The starting design is a 71-residue minibinder that lays its first strand alongside a strand of its target, a DNA cytosine methyltransferase from Paraburkholderia (the sequence may cover just one domain). All structures and binding effects described here come from computation rather than measurement.

Target: MSPVDFSFQLNTIELFAGVGGFRLGLDRVHGSPFRVTLSNQFEPARKVQHASNVYRARWTGDVHLNEDIAQVLASEAGRAAIRNAVPDVVVGGFPCQ

Starting design: DRTLIVAFEVPDDDGDINTVVVPFPRDDDRSEEATFQIDDDIVIKVRFTRGELTITDTVDGVTITIELDLD

The two are predicted to dock like this:
């Protein structure tokens, strides 16, 4: 049986993830407790989802939804994925044009 | 006790990035709302009620609303 783990973890959903800049910033916090359990990135004007592809290549095997967030929220599968992420933190970014 | 933390990076009119951070107690049955005036034309409203998170971002009179069911 494992000993008691005194570290803590904050399950994080990252919306508008881009290439993962917000996540990289969170990881740089000393003793970072942030664990991204679900991320979402979608660029409706683009056929090739370059930012999402970069994100997935950097964090292989993580739950990453390359879908319009409105469609994620409208589907049972998308809502279930959000609930299964068990979030303590929701983050996102809105870069100025 | 549990707290939901919501954080968004929002640029202001000068192009500086502002971080909006809103903590919500998840065990409270009451609805709670926080409003942040980032700039004259940029308002963020964050509401958490009975497991549903609503984030409303109004920029130059254009409103975008995100609603998450977090249980």
């Amino acid at each position: 049986m494992s000993p008691v783990d005194f570290s803590f973890q904050l399950n994080t959903i990252e919306l508008f993830a881009g290439v993962g800049g917000f996540r990289l910033g969170l990881d740089r916090v000393h003793g970072s407790p942030f664990r991204v359990t679900l991320s979402n990135q979608f660029e409706p004007a683009r056929k090739v989802q370059h930012a999402s592809n970069v994100y997935r290549a950097r964090w292989t095997g993580d739950v990453h939804l390359n879908e319009d967030i409105a469609q994620v929220l409208a589907s049972e599968a998308g809502r279930a994925a959000i609930r299964n992420a068990v979030p303590d933190v929701v983050v996102g970014g809105f870069p100025c044009q | 006790d549990r707290t939901l933390i919501v954080a968004f990076e929002v640029p202001d009119d000068d192009g500086d990035i502002n971080t909006v951070v809103v903590p919500f107690p998840r065990d409270d049955d009451r609805s709670e709302e926080a409003t942040f005036q980032i700039d004259d034309d940029i308002v963020i409203k964050v509401r958490f009620t009975r497991g549903e998170l609503t984030i409303t971002d109004t920029v130059d009179g254009v409103t975008i609303t995100i609603e998450l069911d977090l249980d």

Binder residues I5, A7 and E9 form a ladder of backbone hydrogen bonds with target D88, V90, G92 and F94. Binder F8 sits against target F16, G92 and F94, while the binder's fifth and sixth strands add hydrophobic contacts. Every substitution is made in the binder, starting from the best design so far, called the parent.

Problem: In the first strand, I5 pairs with target D88 and V90 and touches V89, while V6 grazes V90. Is the I5V+V6A design predicted to be the better binder?

Solution: No, it is predicted far worse, with no reliable placement on the target. Trimming both side chains may weaken the pairing strand, though their effects cannot be separated.

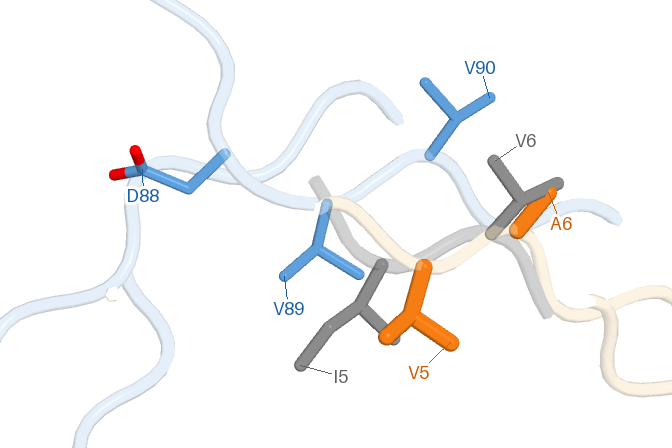
I5V+V6A beside target D88, V89 and V90, with old side chains gray, new ones orange and target residues blue. These views use one predicted model apiece and draw its polar contacts as dashes; the text goes by what most predictions agree on, which may be fewer bonds.

Problem: Fifth-strand L53 rests on target V90, and loop residue D71 has no steady contact. Is the binder worse after L53M+D71E?

Solution: Yes, it is predicted to bind far worse, and its position becomes uncertain. Flexible methionine may fit V90 less well than branched leucine, but D71E could contribute.

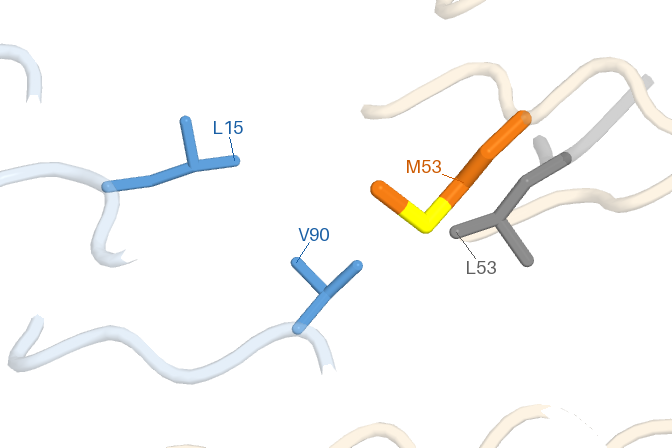
L53M with target L15 and V90.

Problem: First-strand L4 lies against target D88. What's the verdict on L4K?

Solution: Unfavourable, with much weaker predicted binding and no dependable pose. Lysine beside aspartate looks attractive, but leucine's nonpolar packing probably matters more.

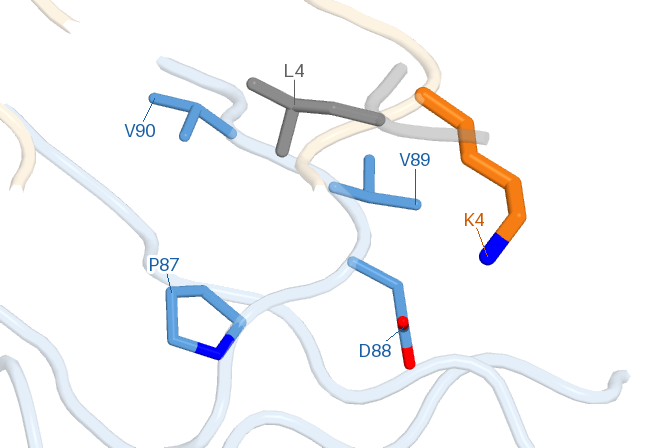
L4K near target P87, D88, V89 and V90.

Problem: First-strand F8 contacts target F16, G92 and F94. With F8R, would the complex be more or less stable?

Solution: Much less stable in the prediction, with no convincing binding mode. Placing a charge in this aromatic patch is probably costly.

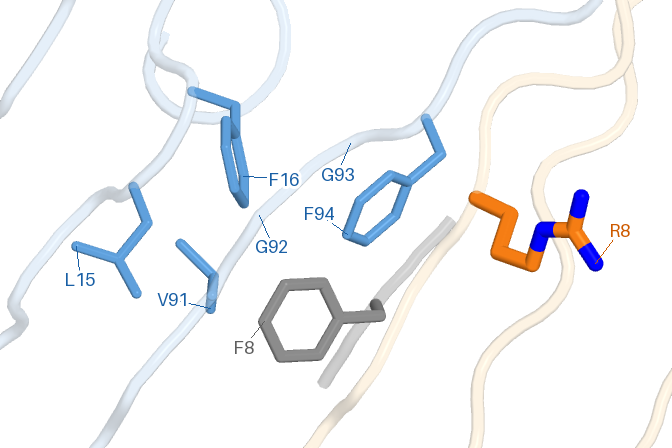
F8R, laid onto the parent's pose, with target L15, F16 and V91 through F94.

Problem: Loop residue R26 only brushes target P87 and D88. Is R26K predicted to give the better binder?

Solution: Yes, predicted better, and it becomes the parent. K26 forms a salt bridge with D88 and a hydrogen bond to the P87 backbone. The charge is unchanged, so lysine's reach and shape probably suit the site better.

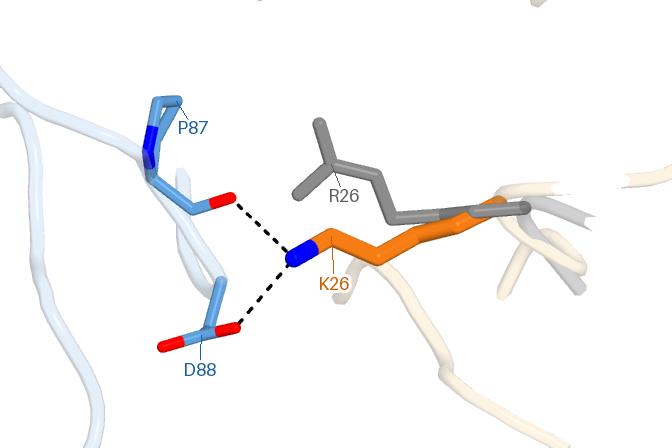
R26K beside target P87 and D88.

Problem: L4 touches target D88, and fifth-strand I55 touches target F94. Does L4F+I55N bind worse than the parent?

Solution: Yes, far worse by prediction, without a trustworthy pose. Phenylalanine may crowd its site, or asparagine may forfeit hydrophobic packing on F94.

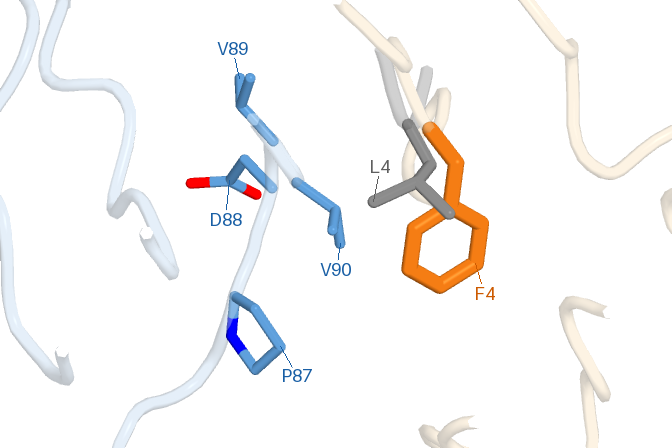
L4F near target P87 through V90.

Problem: F8 lies against target F16, V90, V91, G92 and F94, and P11, further along the strand, meets target C96. What's the verdict on F8W+P11V?

Solution: Favourable: predicted binding improves, and both are carried forward. W8 adds target L15 and G93 while leaving V90, and V11 keeps C96. Binder I64 gains contact with target F94, although E9 loses its backbone bond there. The larger ring plausibly fills the patch better, but valine may share the credit.

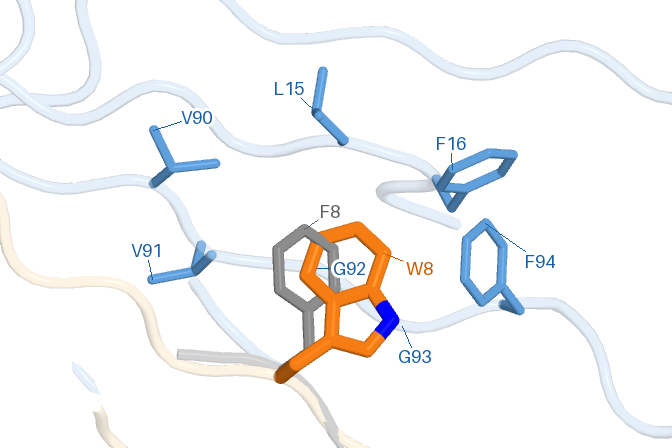
F8W among target L15, F16 and V90 through F94.

Problem: L4 still rests on target D88. Would L4V make the complex more or less stable?

Solution: Much less stable, as modelled. V4 only skims target D88 and V90, V11 loses target C96, and the K26 salt bridge disappears. Together with the lysine and phenylalanine designs, this suggests a need for leucine's particular shape and nonpolar character.

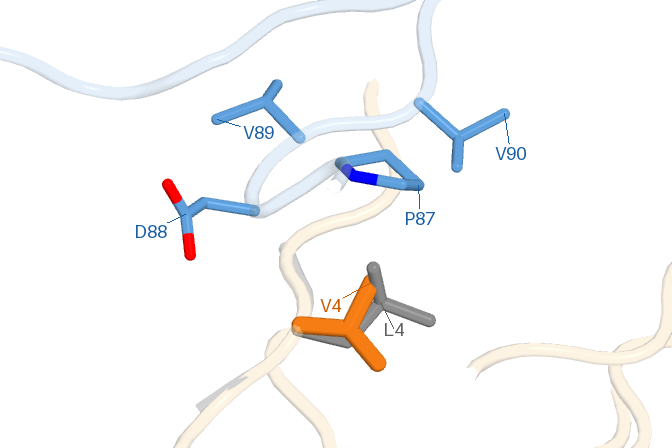
L4V near target P87 through V90.

Problem: I5 pairs with target D88 and V90, while sixth-strand D69 grazes target I82 and R83. Is I5R+D69N predicted to be better?

Solution: No, predicted far worse, with no clear docking position. Both designs that replace I5 fare badly, hinting that its side chain matters, although neither changes it alone.

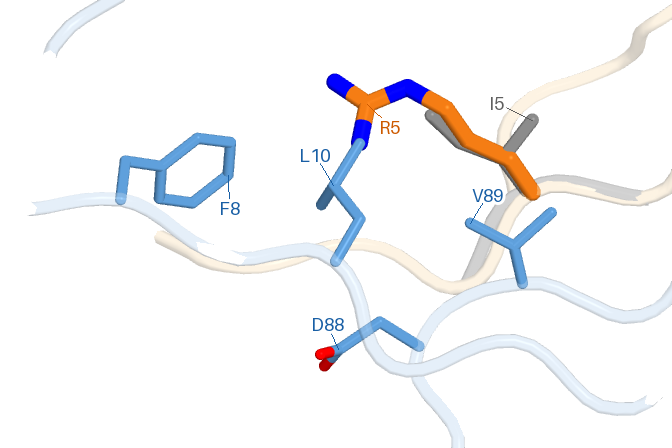
I5R with the target's F8, L10, D88 and V89.

Problem: V11 touches target C96, and sixth-strand L68 touches target L73. Is the binder worse after V11M+L68F?

Solution: Yes, it is expected to bind worse. M11 keeps C96, but F68 shifts to target P87 and V90, and binder L70 loses P87. The ring may be displacing a useful neighbour.

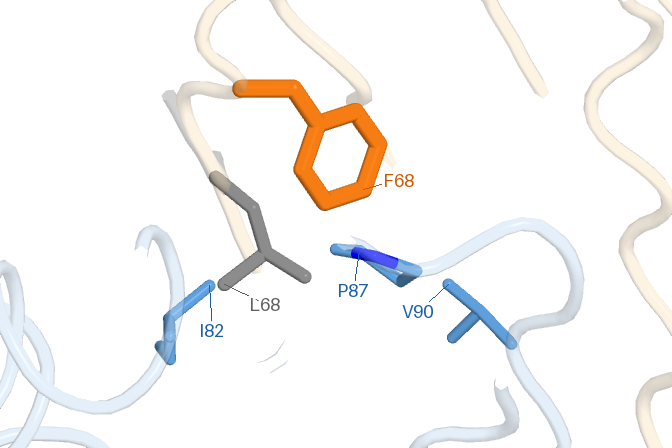
L68F, with the parent laid onto the new pose, near target I82, P87 and V90.

Problem: Sixth-strand E67 hardly reaches target L73. What's the verdict on E67P?

Solution: Unfavourable, with far weaker predicted binding. P67 is equally peripheral, yet V11 loses target C96 and L70 loses target P87. Proline lacks a backbone NH and probably distorts the sheet that positions those residues.

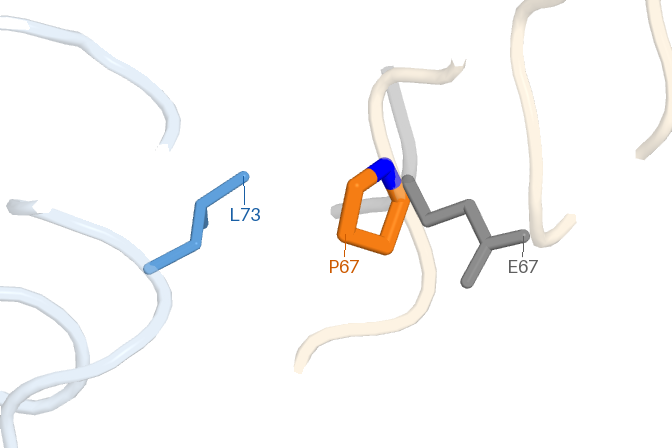
E67P near target L73.

Problem: First-strand E9 leans on target F22 and pairs with the G92 backbone. With E9W, would the complex be more or less stable?

Solution: Less stable, by computation. W9 keeps both interactions and adds packing against target G92 and G93, while L68 gains target P87. These extra contacts do not explain the decline.

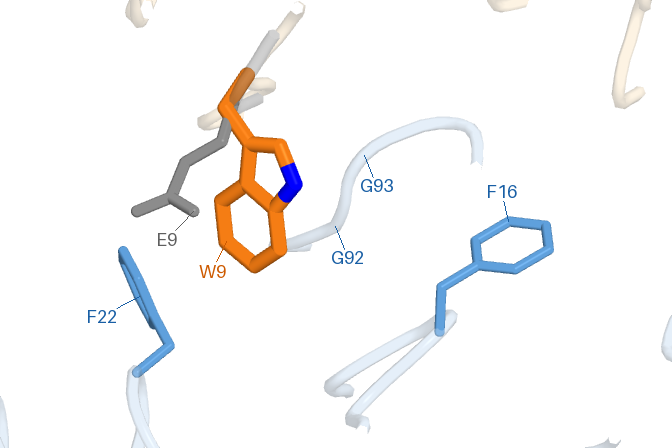
E9W with target F16, F22, G92 and G93.

Problem: Sixth-strand I64 sits against target F94. Is I64Q predicted to give the better binder?

Solution: Yes, predicted better, making it the new parent. Q64 retains F94 and hydrogen-bonds to the backbone of target P95, while binder I66 gains target I69. Glutamine seems to do two jobs, packing with its stem and bonding with its tip.

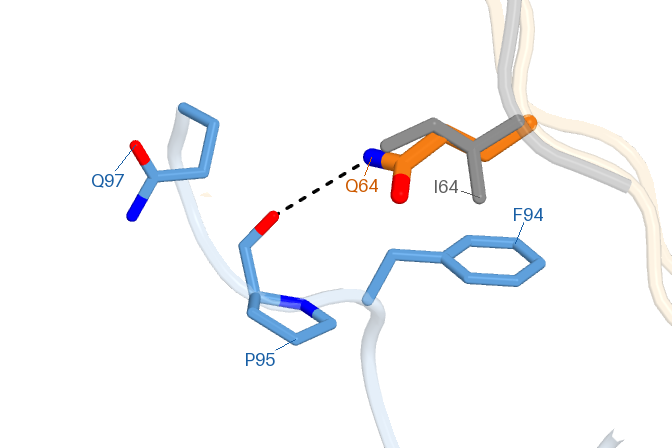
I64Q beside target F94, P95 and Q97.

Problem: V11 contacts target C96. Does V11E bind worse than the parent?

Solution: No, it is predicted to bind about the same, and the parent stays. E11 only brushes C96, suggesting that this contact contributes little.

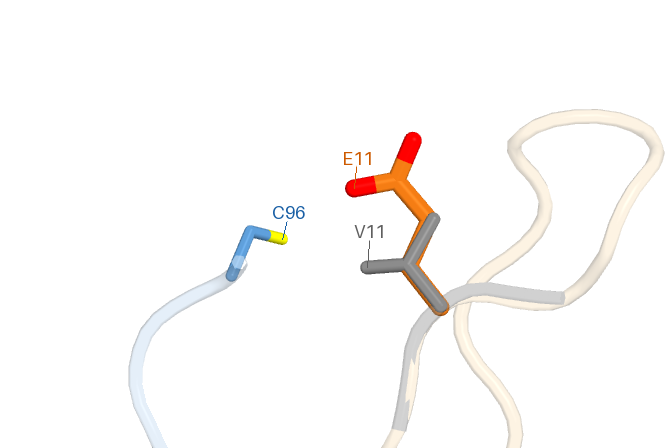
V11E beside target C96.

Problem: E67 makes only glancing contact with target L73. What's the verdict on E67I?

Solution: Neutral. Predicted binding is unchanged, and E67 stays. Isoleucine also scarcely reaches L73, which supports the idea that proline's penalty comes from the backbone rather than the lost charge.

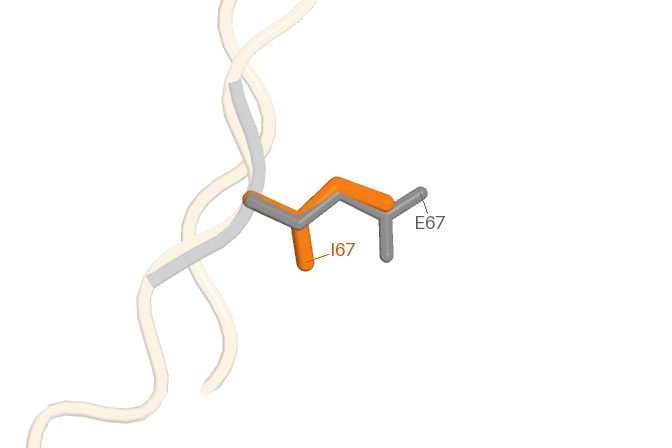
E67I, with no target residue close enough to draw.

Problem: E9 meets target F22 and the G92 backbone. Would E9H make the complex more or less stable?

Solution: About equally stable in the model, so it is not adopted. H9 keeps the pairing, adds another hydrogen bond to the G92 backbone and lies against G92 and G93, but leaves F22. Gains and losses may cancel.

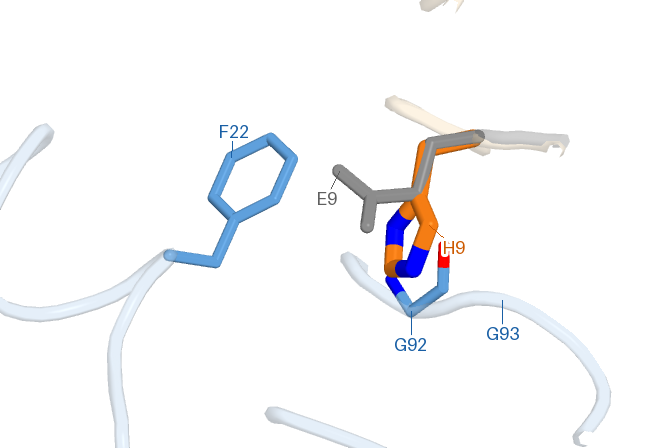
E9H with target F22, G92 and G93.

Problem: E9 contacts target F22 and G92, and fifth-strand D57 rests on target F94. Is E9D+D57E predicted to be better?

Solution: No, predicted worse. D9 keeps its partners, while E57 moves to target P95. Despite gains elsewhere, including a hydrogen bond from W8 to target G93, W8 loses target L15 and V91, and A7 loses target F22. Either substitution may be unsettling the central packing.

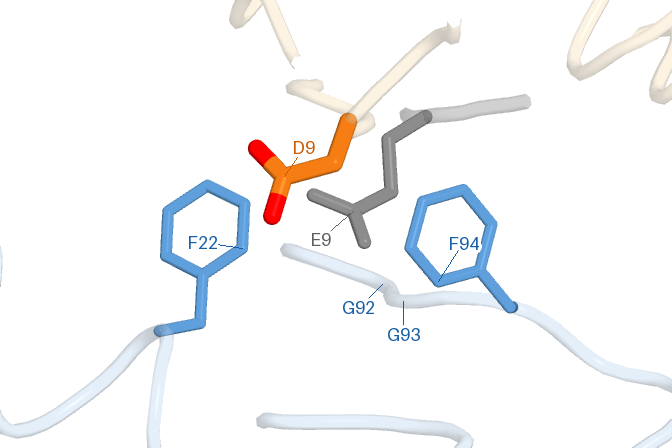
E9D with target F22, G92, G93 and F94.

Problem: In the sixth strand, T65 grazes target F94, while I66 nestles among target F16, I69, L73 and F94. Is the binder worse after T65I+I66L?

Solution: No, predicted binding is about the same, and the parent stays. L66 keeps only I69 and F94, which may be enough, unless I65 compensates.

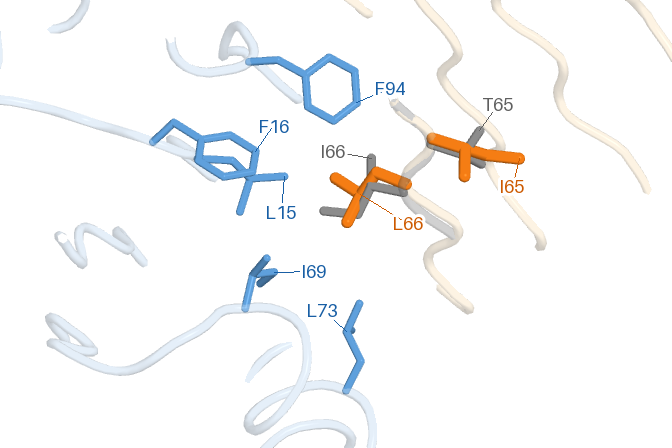
T65I+I66L with target L15, F16, I69, L73 and F94.

Problem: T65 lies at the fringe of target F94. What's the verdict on T65I alone?

Solution: Neutral, with predicted binding unchanged, so it is not kept. I65 still makes little contact, suggesting that I66L is tolerated in its own right.

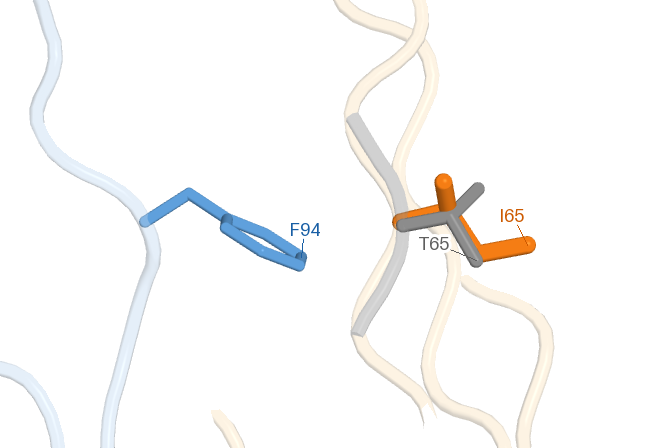
T65I near target F94.

The best design overall carries F8W+P11V+R26K+I64Q. It is predicted to bind far better than the start, with a confidently modelled interface.

Final design: DRTLIVAWEVVDDDGDINTVVVPFPKDDDRSEEATFQIDDDIVIKVRFTRGELTITDTVDGVTQTIELDLD

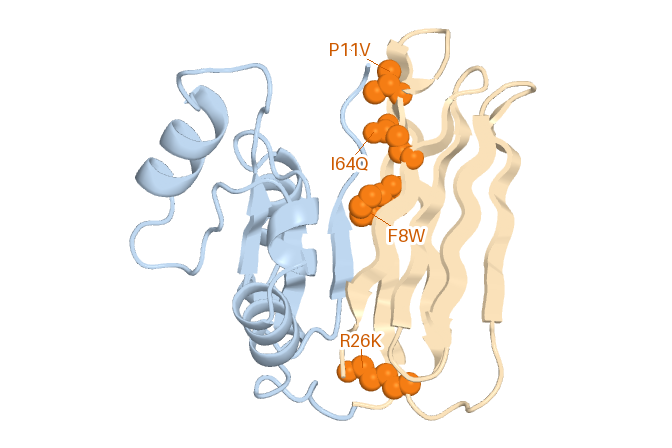
The final complex, with the target pale blue, the binder pale orange and the side chains changed from the start as orange spheres.

For this target, the predictions favour a binder strand that pairs through I5, A7 and E9 with target D88, V90 and G92. They favour a large aromatic at binder position 8, facing target L15, F16 and F94, and leucine at position 4. Hydrophobic support comes from binder L53, L68 and isoleucine or leucine at 66, although I5, L53 and L68 are only tested in paired substitutions. At the edges, well-placed polar groups help: lysine at 26 for target P87 and D88, and glutamine at 64 for target P95.

Binder positions 11, 65 and 67 tolerate some change, and position 9 accepts histidine. The predictions argue against arginine at 8, a charged or shorter side chain at 4, tryptophan at 9, and proline at 67 in the supporting sheet.